# Side-chain replacements in a minibinder for an Acinetobacter Inovirus Gp2 family protein

Target sequence: MYQNVQFQNNPYDQLYHEAEVLAAVDHFIQEVCLGSYDLYHQNLMIDLQKLVQSFKPIYNANFFYCNTVLIFIEVVNIVDHTLSLMPQADYDCIVCFDEMTIWHILTYIQSLSGCVKQQLIDFQQRELKNQQSLFDYTSSLINHYARLLVVRVDLSILQEYQALYNIQAFNKALDTLLRRIADQDTCFNALQGYAWALEHGVSKGYHCHLLLMYDGNVHRSGFEMGQWVGECWEQITHGCGYIFNCNHPDYMDTYKAMGTLGIGMIHRDVEHEVFNFLNYAAPYLVNCEKEQQHPRGKDKSNMRSFGKGVIDSKNRRGL

Starting binder sequence: MEEIIRKKGEAFIKAFDAMYELASKLGEEEREILFEIYKYFFVYNRDEDSYKKGYEILKKLIDR

Predicted structure:
């Protein structure tokens, strides 16, 4: 009886935009460090060729990359050097590299496996710090206000428009939304607090998890507030963006049935609502198990992938 | 960490060029020996035993 082996799509085929390419680069470097490629792997040189050809058009020398991408940048330097030693060489010649060259490339990557592991450790440490910061912030808000309307929205770019959104373009749109939060205009009126996390999904590309905490005396419908935020995001992105509204009643009913619903109207005096908000809903933004979804590139050295408001007891706000 | 990654890349290119230059001056049998030395220094476990084996092979090549 033959074992039925189902292969996913080749991660190096048909890469069109930065988010896909950087995720594929990260995956390739990790697989080499895990030993998934050896000298005689049939697809190694084809995969490398496709990845180099996809990476060069999206590379930006002004951006800041994670360790796996930095390693790949040096692999490209090694490839370019090797090709410069060959008459009439171009990138189609990568599939013809000799054993010594292939071994050199694999050895370089594997010799830096410690940097790849450190990338994971740094992410986990950062997420633990963010978990504590978010817990302290959300605890202060719910203890200070009698009730909060908690709204969760995921901000994304439609598949057909992801080629228009590298990390810089996505951040420009996100920064515009964050400025509207600061101004408390329109759909952010009566906001008592907020938090957000930027993620880089393999298939979804760049997206943002948004947590909004409104004055529960002013706003009553989390679904309507989420839809209004979606209209704002669509306007900011000129129709290229979309949202997932976690406050949709059907979605909320799923979590209610499990006893873990932590969004919607959260009353300070209702112990299970507060527990679920603090331990299930808010922590979703800062989950260490999502290391494969951290941003692989930054458009600025001080780019943040997590943010929240600040409690100001004088003004009774968490903005 | 970026500096470490970049500097190691430069060092690997220099090591590759030196090995290639040496290989161009050797016969076919000596090239195979050189490749074996490369494996012991850069590919295998990179522990004391691997380096000792690589050195012994290199010493035989030098003494020829």
């Amino acid at each position: 009886m033959y074992q039925n082996v189902q292969f996913q799509n080749n991660p190096y085929d048909q890469l069109y935009h930065e988010a896909e390419v950087l995720a594929a680069v990260d995956h390739f470097i990790q697989e080499v460090c895990l030993g998934s490629y050896d000298l005689y792997h049939q697809n190694l040189m084809i995969d490398l060729q496709k990845l180099v050809q996809s990476f060069k058009p999206i590379y930006n020398a002004n951006f800041f990359y994670c360790n796996t991408v930095l390693i790949f940048i040096e692999v490209v330097n090694i490839v370019d050097h090797t090709l410069s030693l060959m008459p009439q060489a171009d990138y189609d010649c990568i599939v013809c590299f000799d054993e010594m060259t292939i071994w050199h490339i694999l050895t370089y990557i594997q010799s830096l496996s410690g940097c790849v592991k450190q990338q994971l450790i740094d992410f986990q440490q950062r997420e633990l710090k963010n978990q504590q910061s978010l817990f302290d912030y959300t605890s202060s808000l719910i203890n200070h206000y009698a009730r909060l309307l908690v709204v969760r929205v995921d901000l994304s770019i439609l598949q057909e428009y992801q080629a228009l959104y590298n990390i810089q373009a996505f951040n420009k749109a996100l920064d515009t939304l964050l400025r509207r939060i600061a101004d408390q205009d329109t759909c952010f009126n009566a906001l008592q607090g907020y938090a957000w996390a930027l993620e880089h999904g393999v298939s979804k590309g760049y997206h943002c998890h948004l947590l909004l905490m409104y004055d529960g005396n002013v706003h009553r419908s989390g679904f309507e507030m989420g839809q209004w935020v979606g209209e704002c995001w669509e306007q900011i992105t000129h129709g290229c963006g979309y949202i997932f509204n976690c406050n949709h009643p059907d979605y909320m009913d799923t979590y209610k049935a499990m006893g873990t619903l932590g969004i919607g109207m959260i009353h300070r005096d209702v112990e299970h609502e507060v527990f679920n908000f603090l331990n299930y809903a808010a922590p979703y933004l800062v989950n260490c198990e999502k290391e494969q979804q951290h941003p692989r590139g930054k458009d600025k050295s001080n780019m943040r992938s997590f943010g929240k408001g600040v409690i100001d007891s004088k003004n009774r706000r968490g903005l | 960490m970026e500096e470490i990654i970049r500097k190691k890349g430069e060092a690997f290119i220099k090591a590759f060029d030196a090995m290639y230059e040496l290989a161009s001056k050797l016969g076919e049998e000596e090239r195979e020996i050189l490749f074996e030395i490369y494996k012991y220094f850069f590919v295998y476990n990179r522990d004391e035993d691997s380096y000792k084996k690589g050195y012994e092979i290199l010493k035989k090549l030098i003494d020829r």

The site on this Inovirus Gp2 family protein is helical, with one stretch running from Asn67 to Leu85 and another from Glu99 to Gln118. The 64-residue binder lays its first helix along both, while its second helix sits near target Met100 and Trp103. All structures and outcomes here come from a prediction model, and real binding may differ.

Each design is built from and compared with the template, meaning the best design so far. Replacements are always in the binder.

## Around target His81 and His104

What follows from changing Phe12 to Tyr and Ile13 to Leu?

Result: Predicted affinity falls. In the template, Phe12 lies against target His104, Thr107 and Tyr108, and Ile13 against target Asn77, Ile78 and His81. The new design cannot be placed reliably, so neither replacement can be singled out.

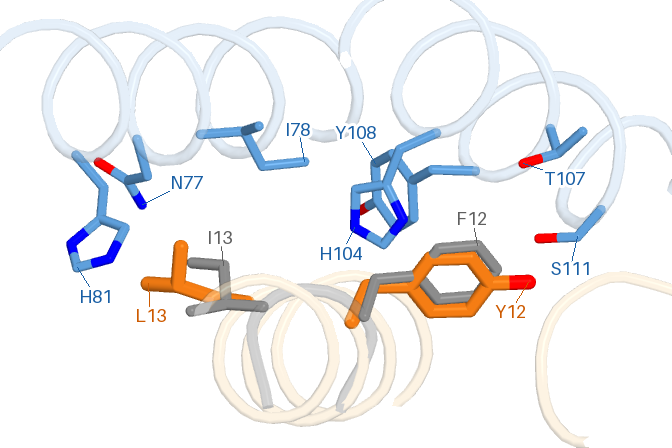
Phe12 to Tyr and Ile13 to Leu near target Ile78, His81 and His104, with old side chains gray, new ones orange and target residues blue. Only one of the repeated predictions is pictured each time, with dashes for its possible hydrogen bonds; some don't hold up in repeat predictions, and the text doesn't count them.

How does the binder fare with Asp17 to Asn and Phe35 to Tyr?

Result: It is a poorer predicted binder, with an uncertain placement. Asp17 hydrogen-bonds to target His81, and Phe35 touches target Glu99 and Met100. Removing the aspartate's charge may weaken its histidine pairing.

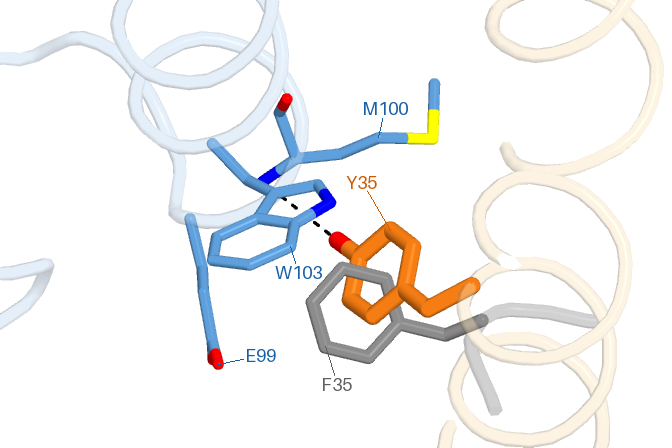
Phe35 to Tyr beside target Glu99, Met100 and Trp103.

What about Phe16 to Met with Tyr20 to Lys?

Result: This design is predicted to bind better and becomes the template. Met16 keeps the ring's contacts with target Thr101 and His104, reaches target Ile78 and adds a backbone hydrogen bond with His104; a flexible chain may fit here more easily. Tyr20 only grazes target Met100, whereas Lys20 hydrogen-bonds to target Thr101. Either could contribute.

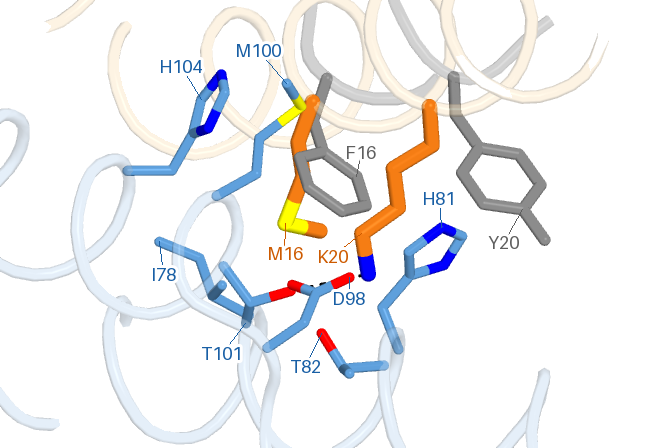
Phe16 to Met and Tyr20 to Lys near target Ile78, Thr101 and His104.

## Along target Glu74 and Tyr108

What is the effect of Lys8 to Gln, Gly9 to Phe and Met19 to Leu?

Result: Predicted affinity falls sharply, and no dependable complex emerges. In the template, Lys8 contacts target Tyr108, Ser111 and Leu112, and Met19 touches target Met100. Gly9 just brushes target Glu74 and Tyr108, where a ring may not fit.

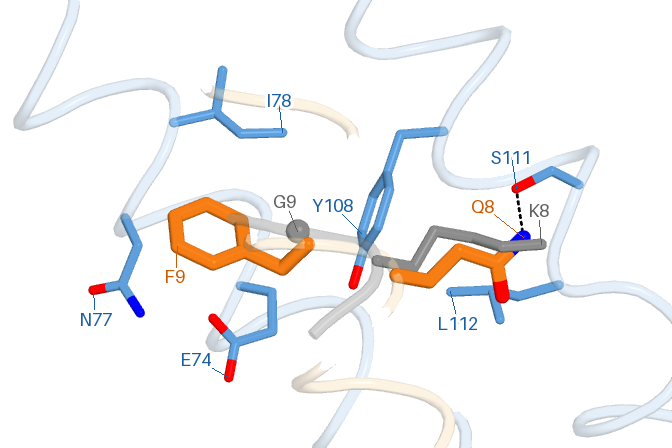
Lys8 to Gln and Gly9 to Phe near target Glu74, Tyr108 and Ser111.

What happens with Arg6 to Lys, Gly9 to Phe and Ile13 to Val?

Result: The design is expected to be a much weaker binder, again without a trustworthy placement. Phe9 is common to both large drops, suggesting crowding. However, shortening Arg6 against target Glu74, or Ile13 against target Ile78 and His81, could also matter.

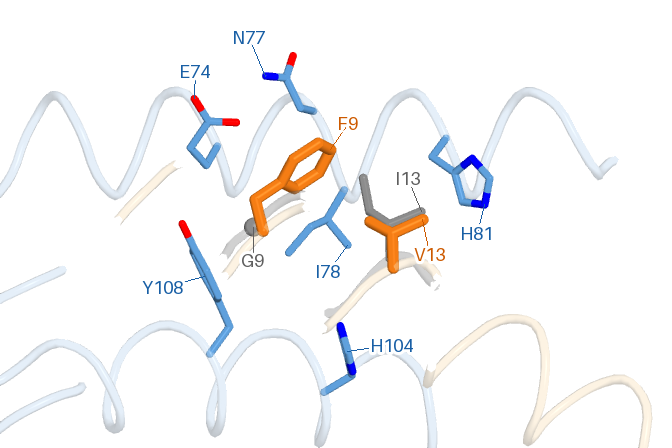
Gly9 to Phe and Ile13 to Val near target Glu74, Ile78 and Tyr108.

How do Ile4 to Glu, Phe12 to Val and Val43 to Ala work together?

Result: Predicted affinity rises, making this the template. Position 4 gains a contact with target Leu112. Val12 keeps target Tyr108 and trades Thr107 for Ile78 and His104, while Ala43 largely withdraws from target Trp103. Binder Lys8, Lys20 and Lys39 lose polar bonds, so those appear dispensable. No one replacement can take the credit.

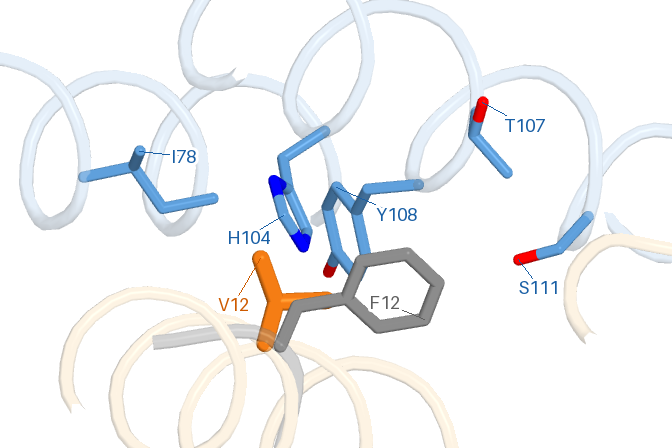
Phe12 to Val among target Ile78, His104 and Tyr108.

What do Lys8 to Gln and Lys53 to Glu do?

Result: Predicted affinity is essentially unchanged, and the template stays. Gln8 touches target Tyr108 and Leu112 as lysine does, adding a hydrogen bond to target Ser111, while binder Glu4 loses Leu112. Position 53, in helix 3, has no lasting target contact with either charge.

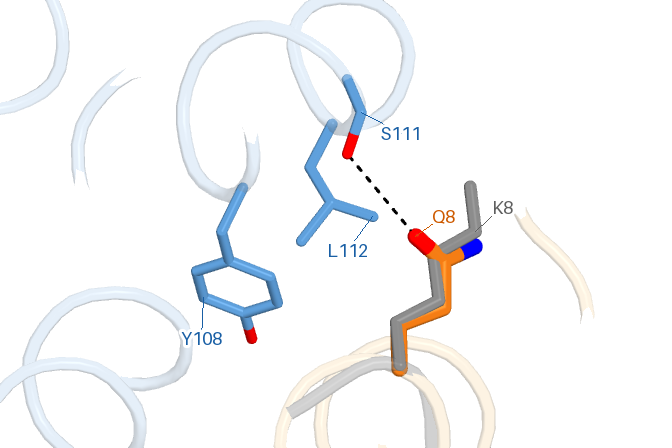
Lys8 to Gln beside target Tyr108, Ser111 and Leu112.

And Lys8 to Ile, Val12 to Phe and Ala43 to Lys?

Result: The design is predicted to bind about as well, and is not kept. Ile8 holds target Tyr108 but loses Leu112, Phe12 swaps target Ile78 for Thr107, and Lys43 finds no steady partner. Binder Lys20 and Lys39 regain their polar bonds. Valine therefore seems not to be essential at position 12.

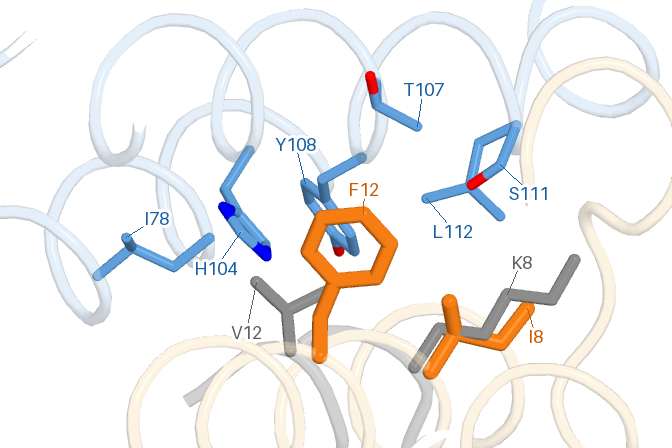
Val12 to Phe and Lys8 to Ile near target His104, Thr107 and Tyr108.

What comes of Ile5 to Asn, Arg6 to His and Ala43 to Met?

Result: It is a far poorer predicted binder, with no reliable placement. The template's Ile5 nestles among target Asn67, Leu70, Ile71, Leu112 and Cys115, a mostly nonpolar patch unlikely to suit asparagine. His6 may also serve less well than arginine against target Glu74.

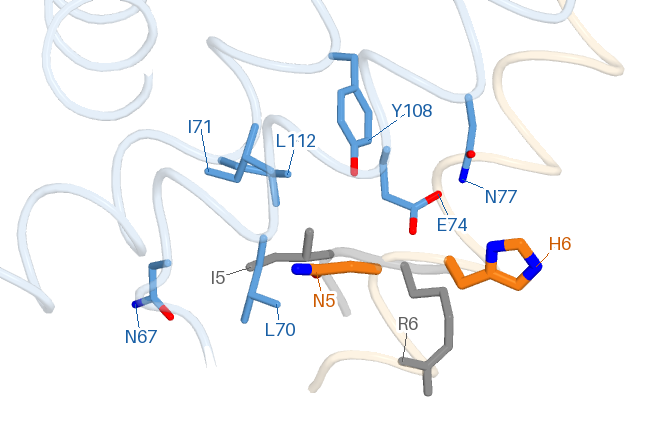
Ile5 to Asn and Arg6 to His near target Leu70, Ile71 and Glu74.

How does the interface respond to Gly9 to Thr, Ile13 to Leu and Phe35 to His?

Result: Predicted affinity falls steeply, despite new hydrogen bonds from Thr9 to target Glu74 and Tyr108 and from His35 to target Glu99. Leu13 loses target Asn77, and His35 gives up phenylalanine's packing on target Glu99, Met100 and Trp103. Binder Ile5 also leaves target Asn67 and Leu70, and binder Arg6 leaves Glu74. Even a modest side chain at position 9 may shift the helix.

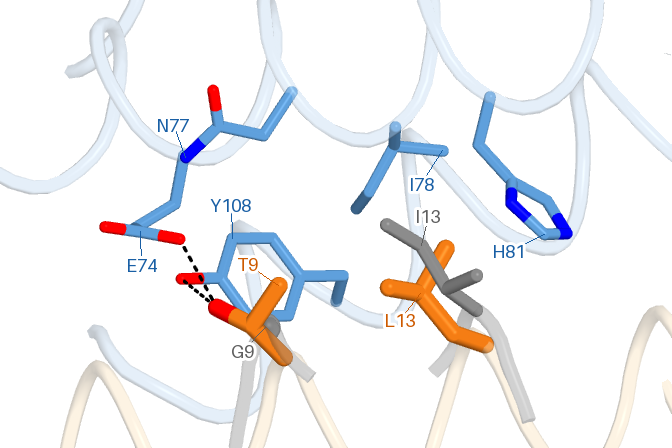
Ile13 to Leu and Gly9 to Thr near target Glu74, Ile78 and Tyr108.

## The Leu70 and Met100 ends of the target site

What changes with Glu2 to Gln and Phe35 to Tyr?

Result: Predicted affinity holds level, so the template stays. Gln2 touches target Leu70 as glutamate does. Tyr35 keeps only target Met100, while binder Lys39 gains a salt bridge with target Glu99. Tolerance of Tyr35 here points to Asn17 in the earlier pairing, though the templates differ.

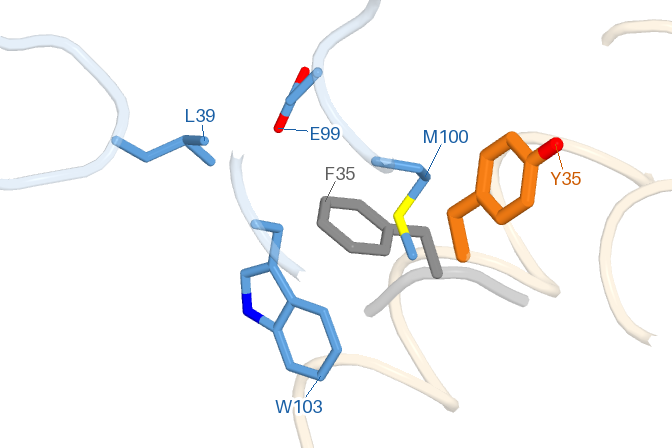
Phe35 to Tyr near target Glu99, Met100 and Trp103.

How do Glu2 to Lys, Met16 to Phe and Met19 to Ile compare?

Result: This is expected to be a weaker binder. Lys2 still touches target Leu70, but Phe16 loses target Ile78 and Ile19 loses target Met100. The outcome agrees with methionine suiting position 16, without isolating it.

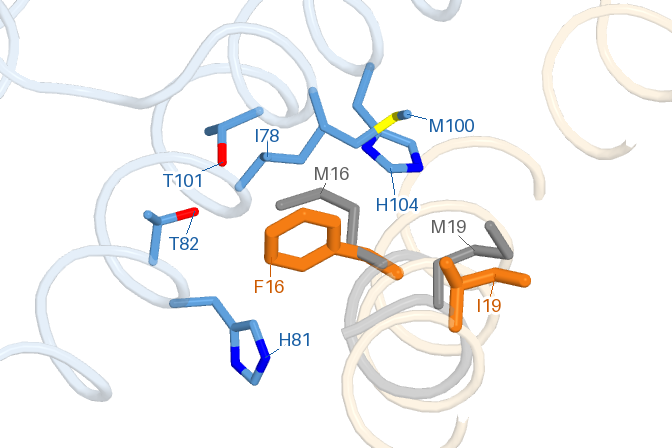
Met16 to Phe and Met19 to Ile near target Ile78, Met100 and His104.

What is the outcome of Ile5 to Trp, Arg6 to Glu and Val12 to Trp?

Result: The design is predicted to bind far worse and cannot be placed with confidence. Tryptophan may overfill the spaces that Ile5 and Val12 occupy beside target Tyr108, and Glu6 could repel target Glu74, which arginine complements.

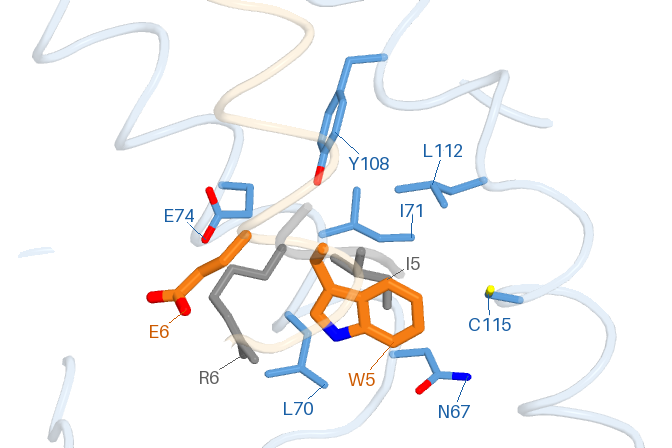
Ile5 to Trp and Arg6 to Glu near target Leu70, Glu74 and Leu112.

What about Ile5 to Val with Ala43 to Leu?

Result: Predicted affinity falls. Val5 picks up target Glu74 but loses Asn67 and Cys115. Leu43 makes fuller contact than alanine, meeting target Trp103 and Thr107. The likelier cost is that valine, one carbon shorter than isoleucine, underfills its patch.

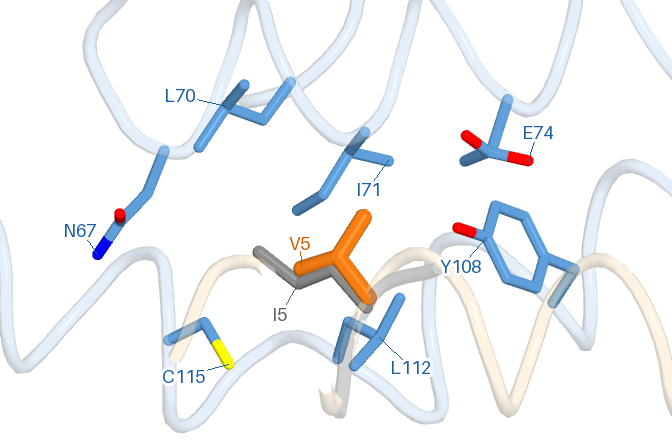
Ile5 to Val among target Asn67, Leu70, Ile71 and Cys115.

## Around target Trp103 and Thr107

What follows from Lys8 to Gln, Met19 to Leu and Phe42 to Leu?

Result: This is a better predicted binder and becomes the template. Gln8 keeps target Tyr108 but not Leu112, and Leu19 keeps target Met100. Leu42 packs against target Trp103, which Phe42 does not steadily reach, while binder Phe35 leaves it. The new leucine contact is a plausible contributor. Tolerance of Gln8 and Leu19 also strengthens the case against Phe9 in their earlier combination.

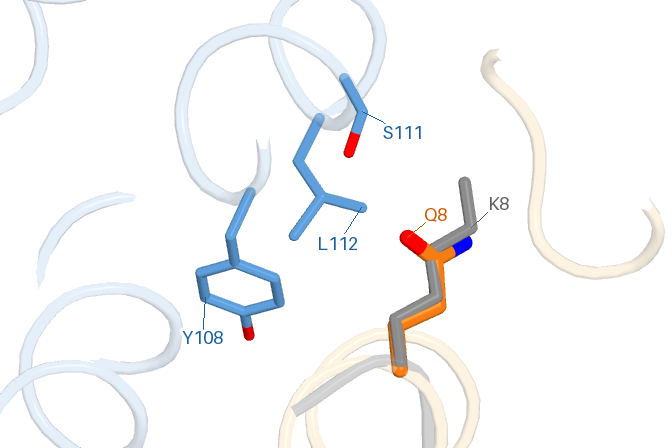
Lys8 to Gln near target Tyr108, Ser111 and Leu112.

How does the binder fare with Glu2 to Tyr, Lys20 to Ile and Tyr38 to Gln?

Result: It is expected to be a much weaker binder. Contacts at positions 2 and 20 are unchanged. Tyr38, however, lies against target Met100, Trp103 and His104 and hydrogen-bonds to His104, whereas Gln38 keeps only Met100. Binder Lys39 also loses Met100 and Trp103, suggesting that the tyrosine anchors helix 2.

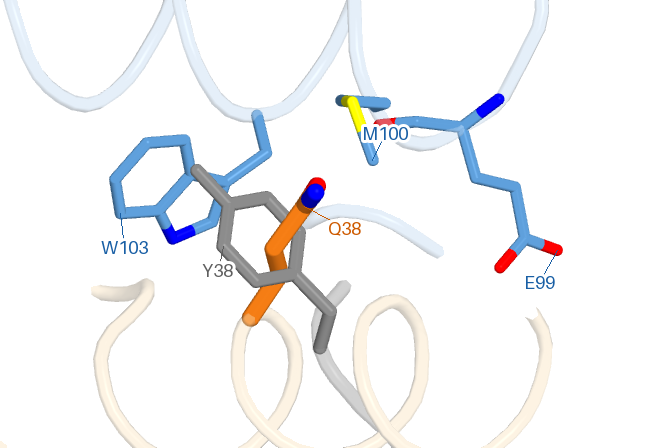
Tyr38 to Gln near target Glu99, Met100 and Trp103, with the old binder overlaid on the new pose.

What is the effect of Ala23 to Ser and Tyr51 to Phe?

Result: Predicted affinity rises greatly, and both replacements are kept. Position 23 has no steady target contact either way. In helix 3, Tyr51 hydrogen-bonds to the backbone of target Tyr108, whereas Phe51 packs against target His104, Thr107 and Tyr108. Dropping the hydroxyl probably lets the ring settle closer, although Ser23 could act indirectly.

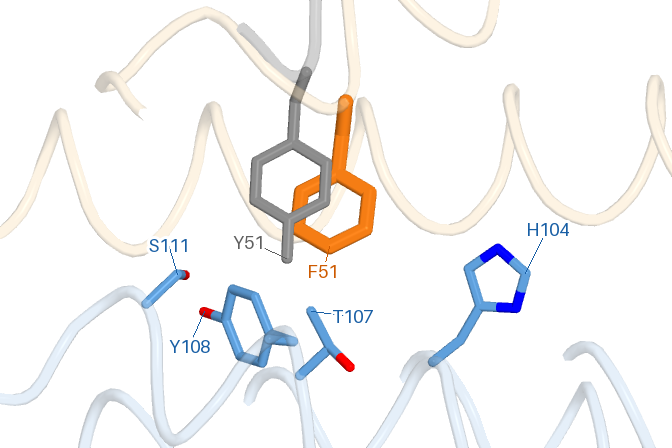
Tyr51 to Phe beside target His104, Thr107 and Tyr108.

## The whole interface

The design carrying Phe51 is the best overall, with a confidently modelled interface, and is predicted to bind far better than the start. It differs by Glu4, Gln8, Val12, Met16, Leu19, Lys20, Ser23, Leu42, Ala43 and Phe51.

Final binder sequence: MEEEIRKQGEAVIKAMDALKELSSKLGEEEREILFEIYKYFLAYNRDEDSFKKGYEILKKLIDR

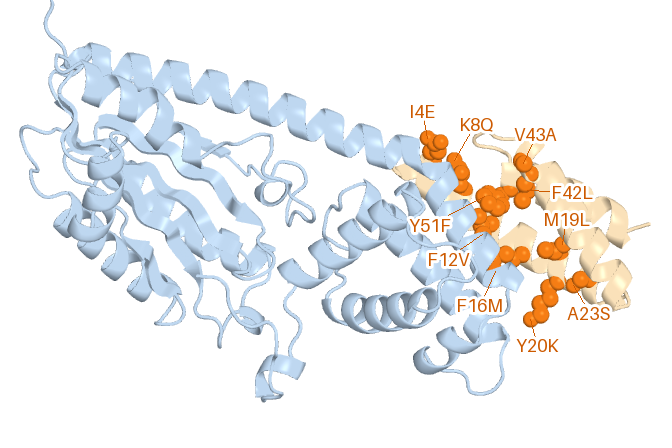
The final complex, with the target pale blue, the binder pale orange and side chains that differ from the start as orange spheres.

Because replacements come in groups, each positional preference is an inference. Along helix 1, the predictions favor well-fitted nonpolar side chains: Ile5 among target Leu70, Ile71 and Leu112, valine or phenylalanine at 12, Ile13 against target Ile78 and His81, and flexible Met16. They also support keeping binder Arg6 by target Glu74 and binder Asp17 by target His81. From the other helices, they favor Tyr38 and Leu42 against target Trp103, and Phe51 against target His104, Thr107 and Tyr108. Binder positions 2 and 8 appear more forgiving.

The predictions argue against a side chain in place of Gly9, a smaller, polar or bulkier residue at 5, tyrosine or tryptophan at 12, and losing the ring at 38. Overall, they favor close packing over extra hydrogen bonds.